Tuning a minibinder against a phage structural protein

The starting design is an 83-residue minibinder modelled against a virion structural protein from an unclassified Caudoviricetes phage.

Target: MLSFDNGVGTEFIALNRLPEYMRTDYESSKFSNAVRDGTIACEYGHPKLTGNAETDYKRATSINCNNGAALVIGIDPVHEKAKLIGFNVYIRPFGPFHDRIHAMIKKGIPMRLGVRGLKNADGILKEIITFDILSD

Starting design: MEDLENMSLEELLKKFKNVAIRIEENGPVLIFPIEDENGDIVFTVVDVKDMSEEEIKKIIIRFAREAEEYRRRRRRRRRRRRR

Folding the sequences together gives this model.
């Protein structure tokens, strides 16, 4: 669940929901660099899958700015007994759904992050596109 | 009941819209959209450049069946929420 403090939402994402490369050199990782560059926008809700793989892949592997709800502004490691267990992901409301996210915060409506990503055949997450803001 | 093992690769790709083949920089890949139990949307991408047609067909049949079973379970959950 996203916890909001001073306009910033935070959620812990376990290591198994993140790309494999985040386990080794996360500070220089491709996703960490994209977060620092301000290019990782969260959409409001997941893309709706049509059941057509080609269409769904094209939609899901890009960020639709018309559906933007927040920016990922940080991703910090979390250790438990010196072992990396995951990351705290920080978001700030932004874009066309900015006002809706703020209204939901005021009403105490729970929100969480959903991962959008790519796995290999062995089920190992290799890439992450973004996090989407999910309610309910 | 259809005999999927007797279909050609081209016939399988026309039949299963929830599977696609793409040509990437490093060769052909199969793409399968799968939503997992965490509510994450994760596509399985399989590098098939070194696989035989028979190996590729087996992968398509397996993941197409798994995706259909997942959609069926998702419809059941929606019915329960409406109660």
């Amino acid at each position: 669940m996203l916890s909001f403090d001073n306009g910033v939402g935070t959620e812990f994402i376990a290591l198994n929901r993140l790309p494999e490369y985040m386990r080794t050199d996360y500070e220089s990782s491709k996703f960490s660099n994209a977060v620092r560059d301000g290019t990782i926008a969260c959409e409001y809700g997941h893309p709706k899958l049509t059941g057509n793989a080609e269409t769904d892949y094209k939609r899901a592997t890009s960020i639709n700015c018309n559906n933007g709800a927040a920016l990922v502004i940080g991703i910090d490691p979390v250790h438990e007994k010196a072992k990396l267990i995951g990351f705290n992901v920080y978001i700030r409301p932004f874009g066309p759904f900015h006002d809706r996210i703020h209204a939901m915060i005021k009403k105490g409506i729970p929100m969480r992050l959903g991962v959008r990503g790519l796995k290999n055949a062995d089920g190992i997450l290799k890439e992450i596109i973004t996090f989407d803001i999910l309610s309910d | 009941m259809e005999d999927l093992e007797n279909m050609s690769l081209e016939e399988l790709l026309k039949k299963f819209k929830n599977v696609a083949i793409r040509i990437e920089e490093n060769g052909p890949v199969l793409i399968f959209p799968i939503e997992d139990e965490n509510g994450d949307i994760v596509f399985t991408v399989v590098d098939v450049k070194d696989m035989s047609e028979e190996e590729i067909k087996k992968i398509i049949i397996r993941f197409a069946r798994e995706a259909e079973e997942y959609r069926r379970r998702r419809r059941r959950r929606r019915r329960r929420r409406r109660r």

The binder's third strand runs along the target, forming backbone hydrogen bonds with target Val115, Gly117 and Lys119. Its first two strands rest against a target helix carrying Ala53, Glu54 and Tyr57.

All structures and binding effects here are computed, not measured. Each variant is built from and compared with the reference, the best design so far, which is initially the starting design.

Q: Binder Phe43 lies against target Asp56, Tyr57 and Ala60, while binder Val46 touches target Ala121. What does F43L+V46I do?

A: Predicted affinity is about the same, so the reference stays. Leu43 keeps the backbone bonds and trades target Asp56 for Leu118, and Ile46 still meets Ala121. The aromatic ring appears dispensable.

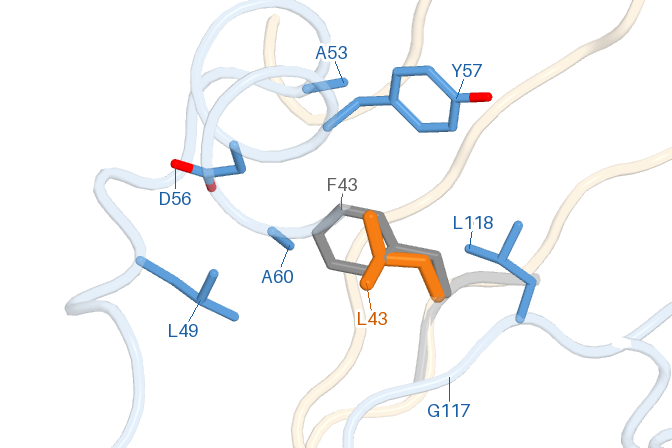
F43L near target Asp56, Tyr57, Ala60 and Leu118, with the old side chain gray, the new one orange and the target blue. Only one of the repeated predictions is pictured each time, with dashes for its possible hydrogen bonds; only those that persist from model to model count as bonds in the text.

Q: Binder Val45 touches target Leu118 and bonds to the backbone of Lys119. How does V45Y fare?

A: It is predicted to bind worse and is dropped. Tyr45 keeps both interactions and adds contact with target Lys119, so the contacts offer no clear cause. Tyrosine may fit this spot less well than compact valine.

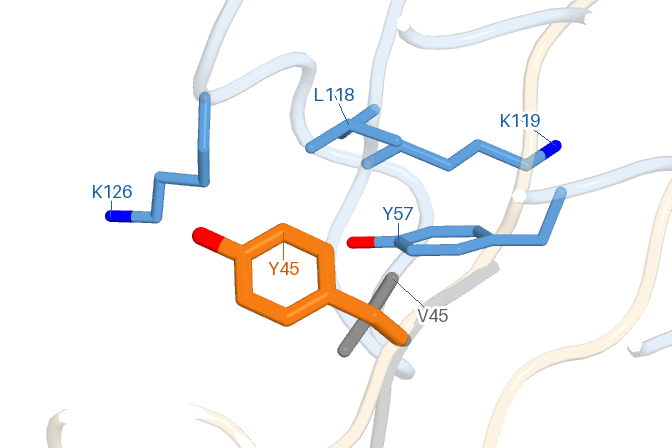
V45Y beside target Tyr57, Leu118 and Lys119.

Q: Binder Lys17, in a loop, makes a backbone hydrogen bond with target Ala53. What follows from K17R?

A: Predicted affinity hardly moves, and lysine stays. Arginine preserves the charge and the backbone bond, which probably explains the tie.

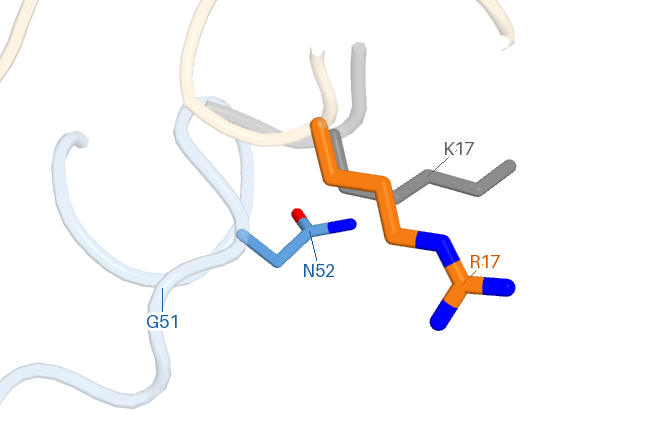
K17R near target Gly51 and Asn52.

Q: Back at binder Val45, next to target Leu118, what happens with V45S?

A: Predicted affinity falls sharply, and the variant is discarded. The complex has no reliable modelled arrangement, so new contacts cannot be read. Small, polar serine probably covers leucine poorly, and it favors strands less than valine does.

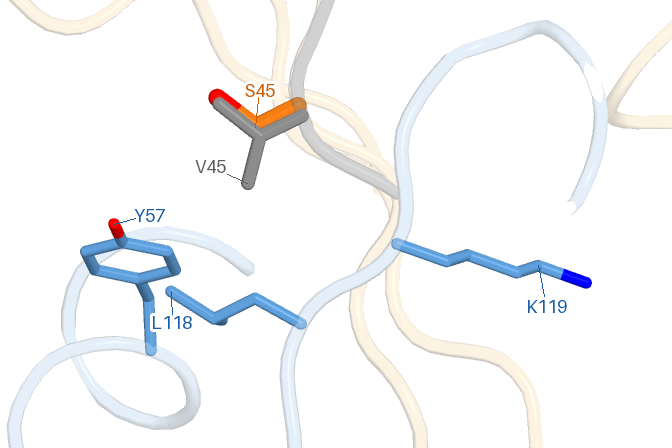
V45S with target Tyr57, Leu118 and Lys119.

Q: Binder Ile31, on the second strand, leans on target Tyr57. What is the effect of I31T?

A: This variant is predicted to bind worse, so isoleucine stays. Thr31 still reaches the tyrosine, but binder Ala20 loses contact with target Ala53 and Glu54. A smaller, more polar side chain is plausibly a poorer partner for the ring.

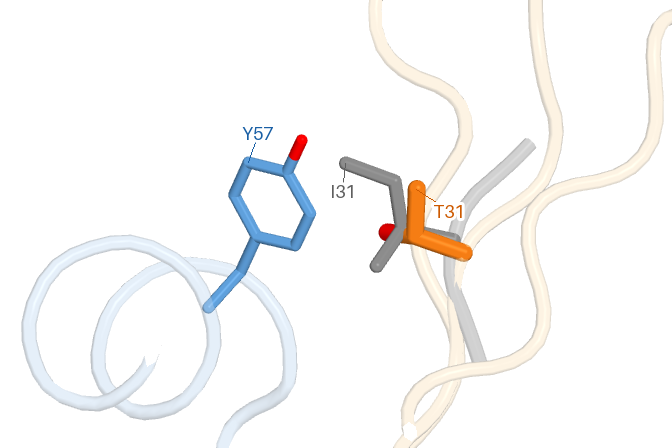
I31T next to target Tyr57.

Q: Binder Ile41 contacts target His46 and Leu49, while binder Thr44 only grazes target Lys119, Asn120 and Ala121. What comes of I41L+T44F?

A: Predicted affinity rises, making this the new reference. Leu41 keeps its strand pairing, adds a backbone hydrogen bond to target His46 and reaches Arg116. Phe44 lies against target Lys119, whose long hydrocarbon stem can suit a ring. Binder Arg62 also gains a bond to the backbone of target Ala121. A closer fit along the strand may be responsible, but neither mutation can be credited alone.

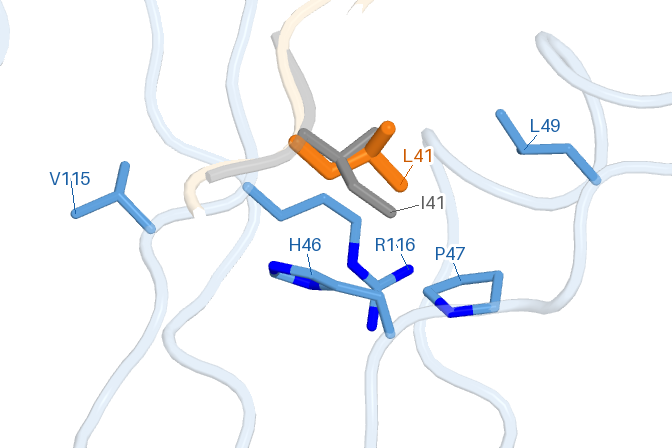
I41L among target His46, Pro47, Leu49, Val115 and Arg116.

Q: Binder Tyr70, in the third helix, has no lasting contact with the target. How does Y70F compare?

A: It is predicted to bind better and becomes the reference. Phe70 makes no lasting contact either, so the interface does not explain the gain. Removing the hydroxyl might help the binder's own packing.

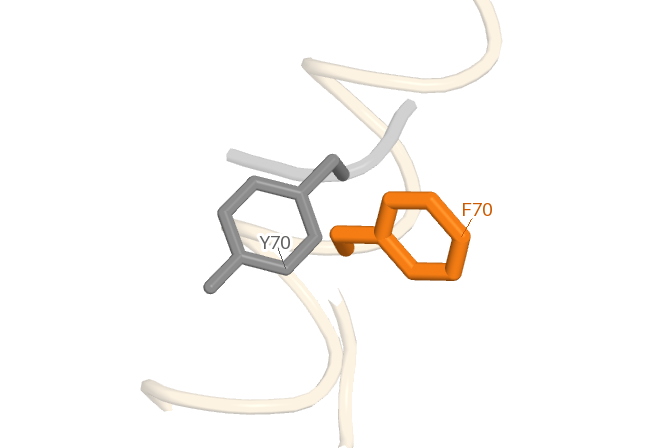
Y70F, with no target residue close enough to draw.

Q: In this reference, binder Val45 still sits against target Leu118. What does V45A do?

A: Predicted affinity falls steeply, and valine stays. Ala45 keeps the backbone bond with target Lys119 but loses Leu118. Together with the serine and tyrosine results, this suggests that the site needs a medium-sized, nonpolar side chain.

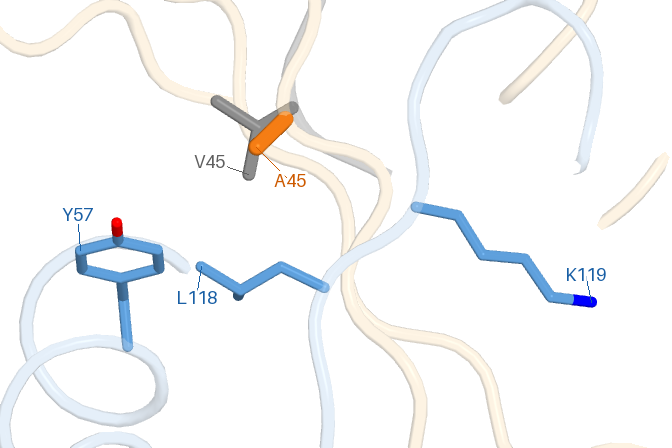
V45A near target Tyr57, Leu118 and Lys119.

Q: Binder Val19 brushes target Ala53. Binder Asp40 forms a salt bridge with target Arg17 and a hydrogen bond to the backbone of Val115. What about V19Y+D40T?

A: The pair is predicted to bind far worse and is set aside. Tyr19 adds no real contact. Thr40 touches target Val115 but loses both polar interactions, and binder Leu41 loses its bond to target His46 and its contact with Leu49. The missing carboxylate is a likely cause, though the tyrosine could contribute.

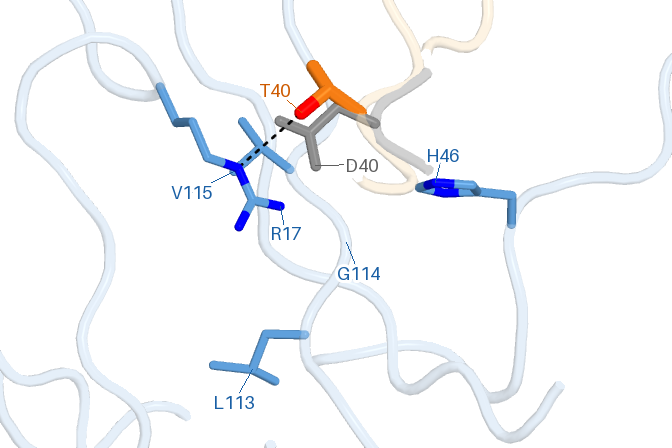
D40T with target Arg17, His46 and Val115.

Q: Binder Phe43 still faces target Asp56, Tyr57 and Ala60. How does F43V turn out?

A: Predicted affinity rises, and this variant takes over as the reference. Val43 touches target Tyr57 and Leu118 and keeps its strand pairing. Binder Glu24 gains a hydrogen bond to target Tyr57, and binder Lys17 and Asn18 regain backbone bonds to target Ala53 and Gly51. Leucine tied earlier, in a different background and with a second mutation, so valine's branched, strand-favoring shape may matter along with its smaller size.

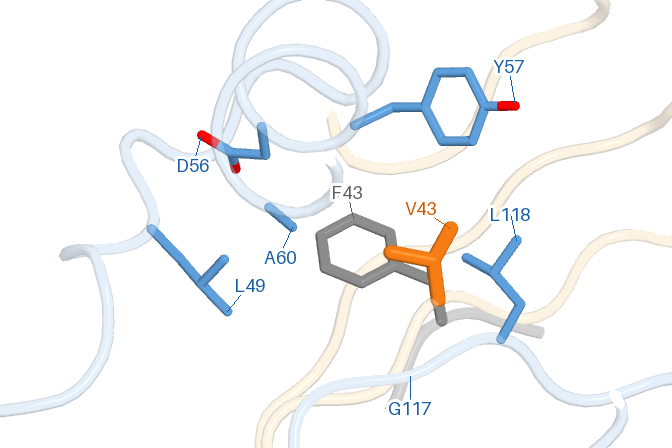
F43V among target Asp56, Tyr57, Ala60 and Leu118.

Q: Binder Ala20, on the first strand, now only skims target Ala53 and Glu54. What does A20Y bring?

A: The variant is predicted to bind worse and is not kept. Tyr20 makes firmer contact with both residues, but binder Arg22 loses its contact and salt bridge with target Glu54. The ring may crowd its neighbor away from the helix.

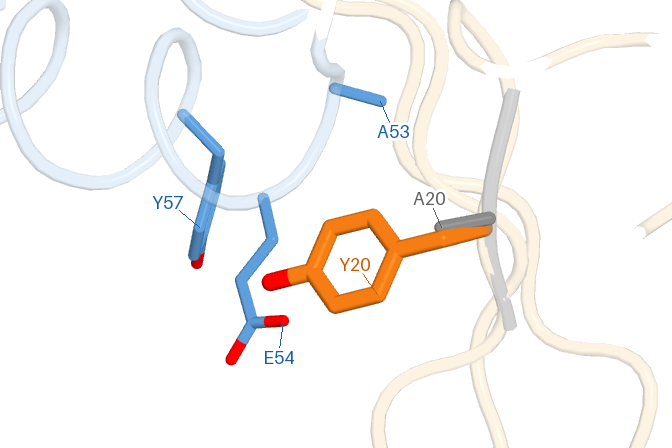
A20Y beside target Ala53, Glu54 and Tyr57.

Q: Binder Arg22 pairs with target Glu54, touches Tyr57 and sits near the like-charged Lys58. Binder Ile34 grazes target Leu49. What is the result of R22Y+I34T?

A: Predicted affinity holds roughly level, and the reference stands. Tyr22 lies against target Glu54, Tyr57 and Lys58, while Thr34 stays peripheral. Added packing and relief of charge repulsion may offset the lost salt bridge.

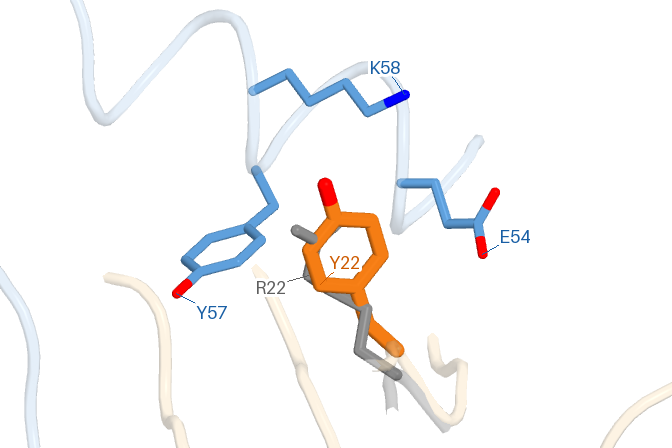
R22Y with target Glu54, Tyr57 and Lys58.

Q: Binder Lys17 bonds to the backbone of target Ala53, and binder Glu24 hydrogen-bonds to target Tyr57. How does K17Y+E24Y do?

A: Predicted affinity falls, so neither mutation is kept. Both hydrogen bonds disappear: Tyr17 rests on target Gly51, and Tyr24 hardly reaches the helix. Binder Val45 also loses target Leu118. Any of these losses could matter, and the two mutations cannot be separated.

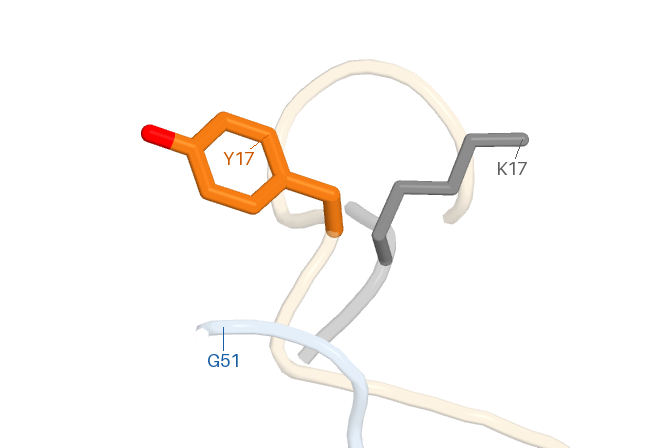
K17Y next to target Gly51.

Q: Binder Asn38, in a loop, hydrogen-bonds through its backbone to target Arg112. What happens with N38R?

A: Predicted affinity is essentially unchanged, and asparagine stays. Arg38 keeps that bond and adds one to target Asn16, but approaches the positive target Arg17. Binder Asp36 also loses its salt bridge with target Lys119. Gains and losses may cancel.

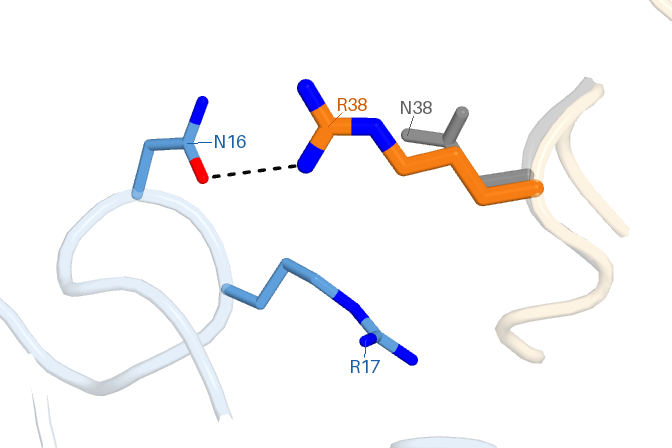
N38R near target Asn16 and Arg17.

Q: Binder Ile60, in the third helix, makes no persistent contact with the target. What does I60V do?

A: It is predicted to bind about as well and is not adopted. Val60 also stays off the interface, and the binder seems to tolerate the trim.

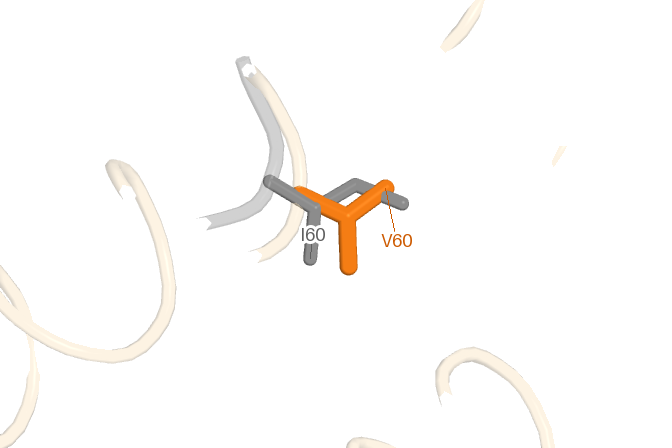
I60V, with no target residue near enough to show.

Q: Binder Asp36 forms a salt bridge with target Lys119, and binder Arg62 bonds to the backbone of target Ala121. What follows from D36E+R62W?

A: There is little change in predicted affinity, so the reference remains. Glu36 preserves the salt bridge, while Trp62 loses touch with the target. The arginine's bond therefore seems nonessential.

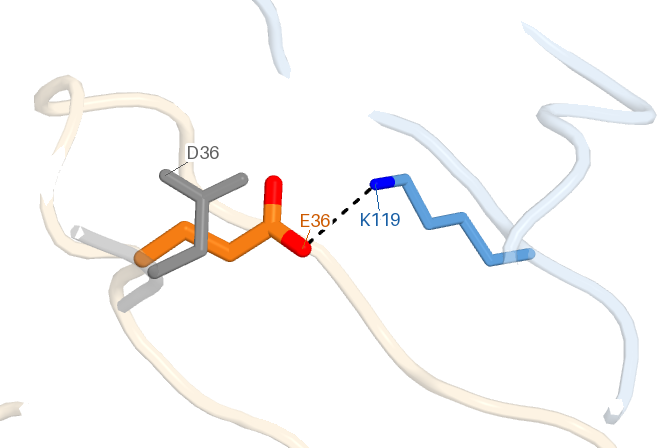
D36E beside target Lys119.

Q: Binder Asn18 makes a backbone bond with target Gly51, and binder Ile34 lies at the fringe of target Leu49. How does N18I+I34F compare?

A: Predicted affinity stays about level, and neither mutation is carried forward. Ile18 keeps the bond and adds contact with the glycine, while Phe34 remains marginal. Extra hydrophobic bulk apparently offers little at these edges.

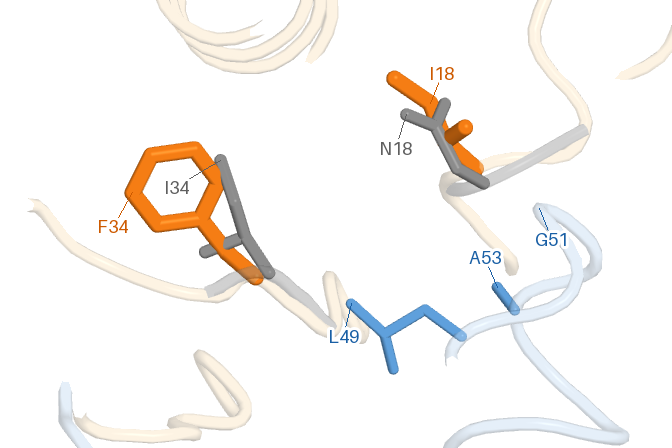
N18I+I34F with target Leu49, Gly51 and Ala53.

Q: Returning to binder Asn38 and its backbone bond to target Arg112, what does N38V do?

A: The variant is predicted to bind much like the reference, which stays. The bond survives, though the salt bridge between binder Asp36 and target Lys119 is again lost. Asparagine, arginine and valine all serve, probably because the bond uses the backbone.

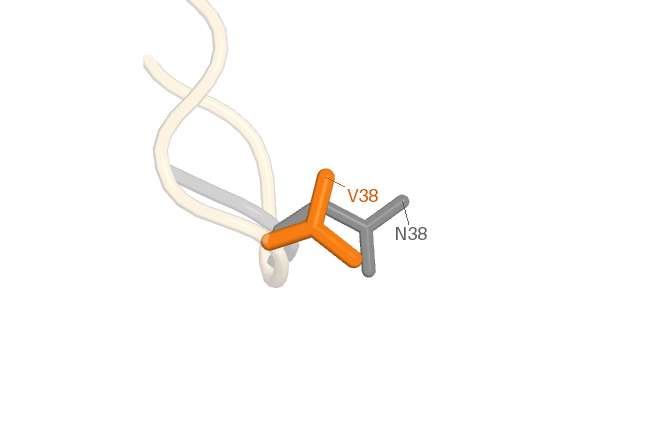
N38V, with no target residue close enough to draw.

The best design overall carries I41L+F43V+T44F+Y70F. It is predicted to bind far better than the starting design, and its modelled interface is confident.

Final design: MEDLENMSLEELLKKFKNVAIRIEENGPVLIFPIEDENGDLVVFVVDVKDMSEEEIKKIIIRFAREAEEFRRRRRRRRRRRRR

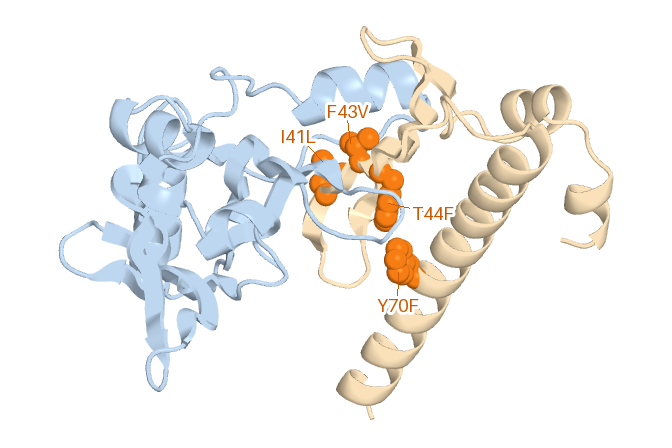
The whole final complex, with the target pale blue, the binder pale orange and the side chains that differ from the start as orange spheres.

The predictions favor a binder whose strand pairs with target Val115, Gly117 and Lys119 and carries well-fitted nonpolar side chains. Binder position 45 is the most clearly sensitive: valine against target Leu118 beats smaller, polar and aromatic replacements. Valine is also favored at binder position 43, between target Tyr57 and Leu118. Binder Leu41, beside target His46 and Leu49, and binder Phe44, against target Lys119, are supported as a pair. An acidic residue at binder position 40, facing target Arg17, looks worth keeping, though it was never changed alone.

Against the target helix, the predictions favor nonpolar isoleucine over threonine at binder position 31 and small alanine over tyrosine at 20. Binder Phe70 helps for reasons the contacts do not reveal, while positions 18, 34, 38 and 60 tolerate the changes tried. The things to avoid are shrinking or enlarging binder Val45, giving up the polar contacts of binder Asp40, and adding large rings simply to touch more of the target.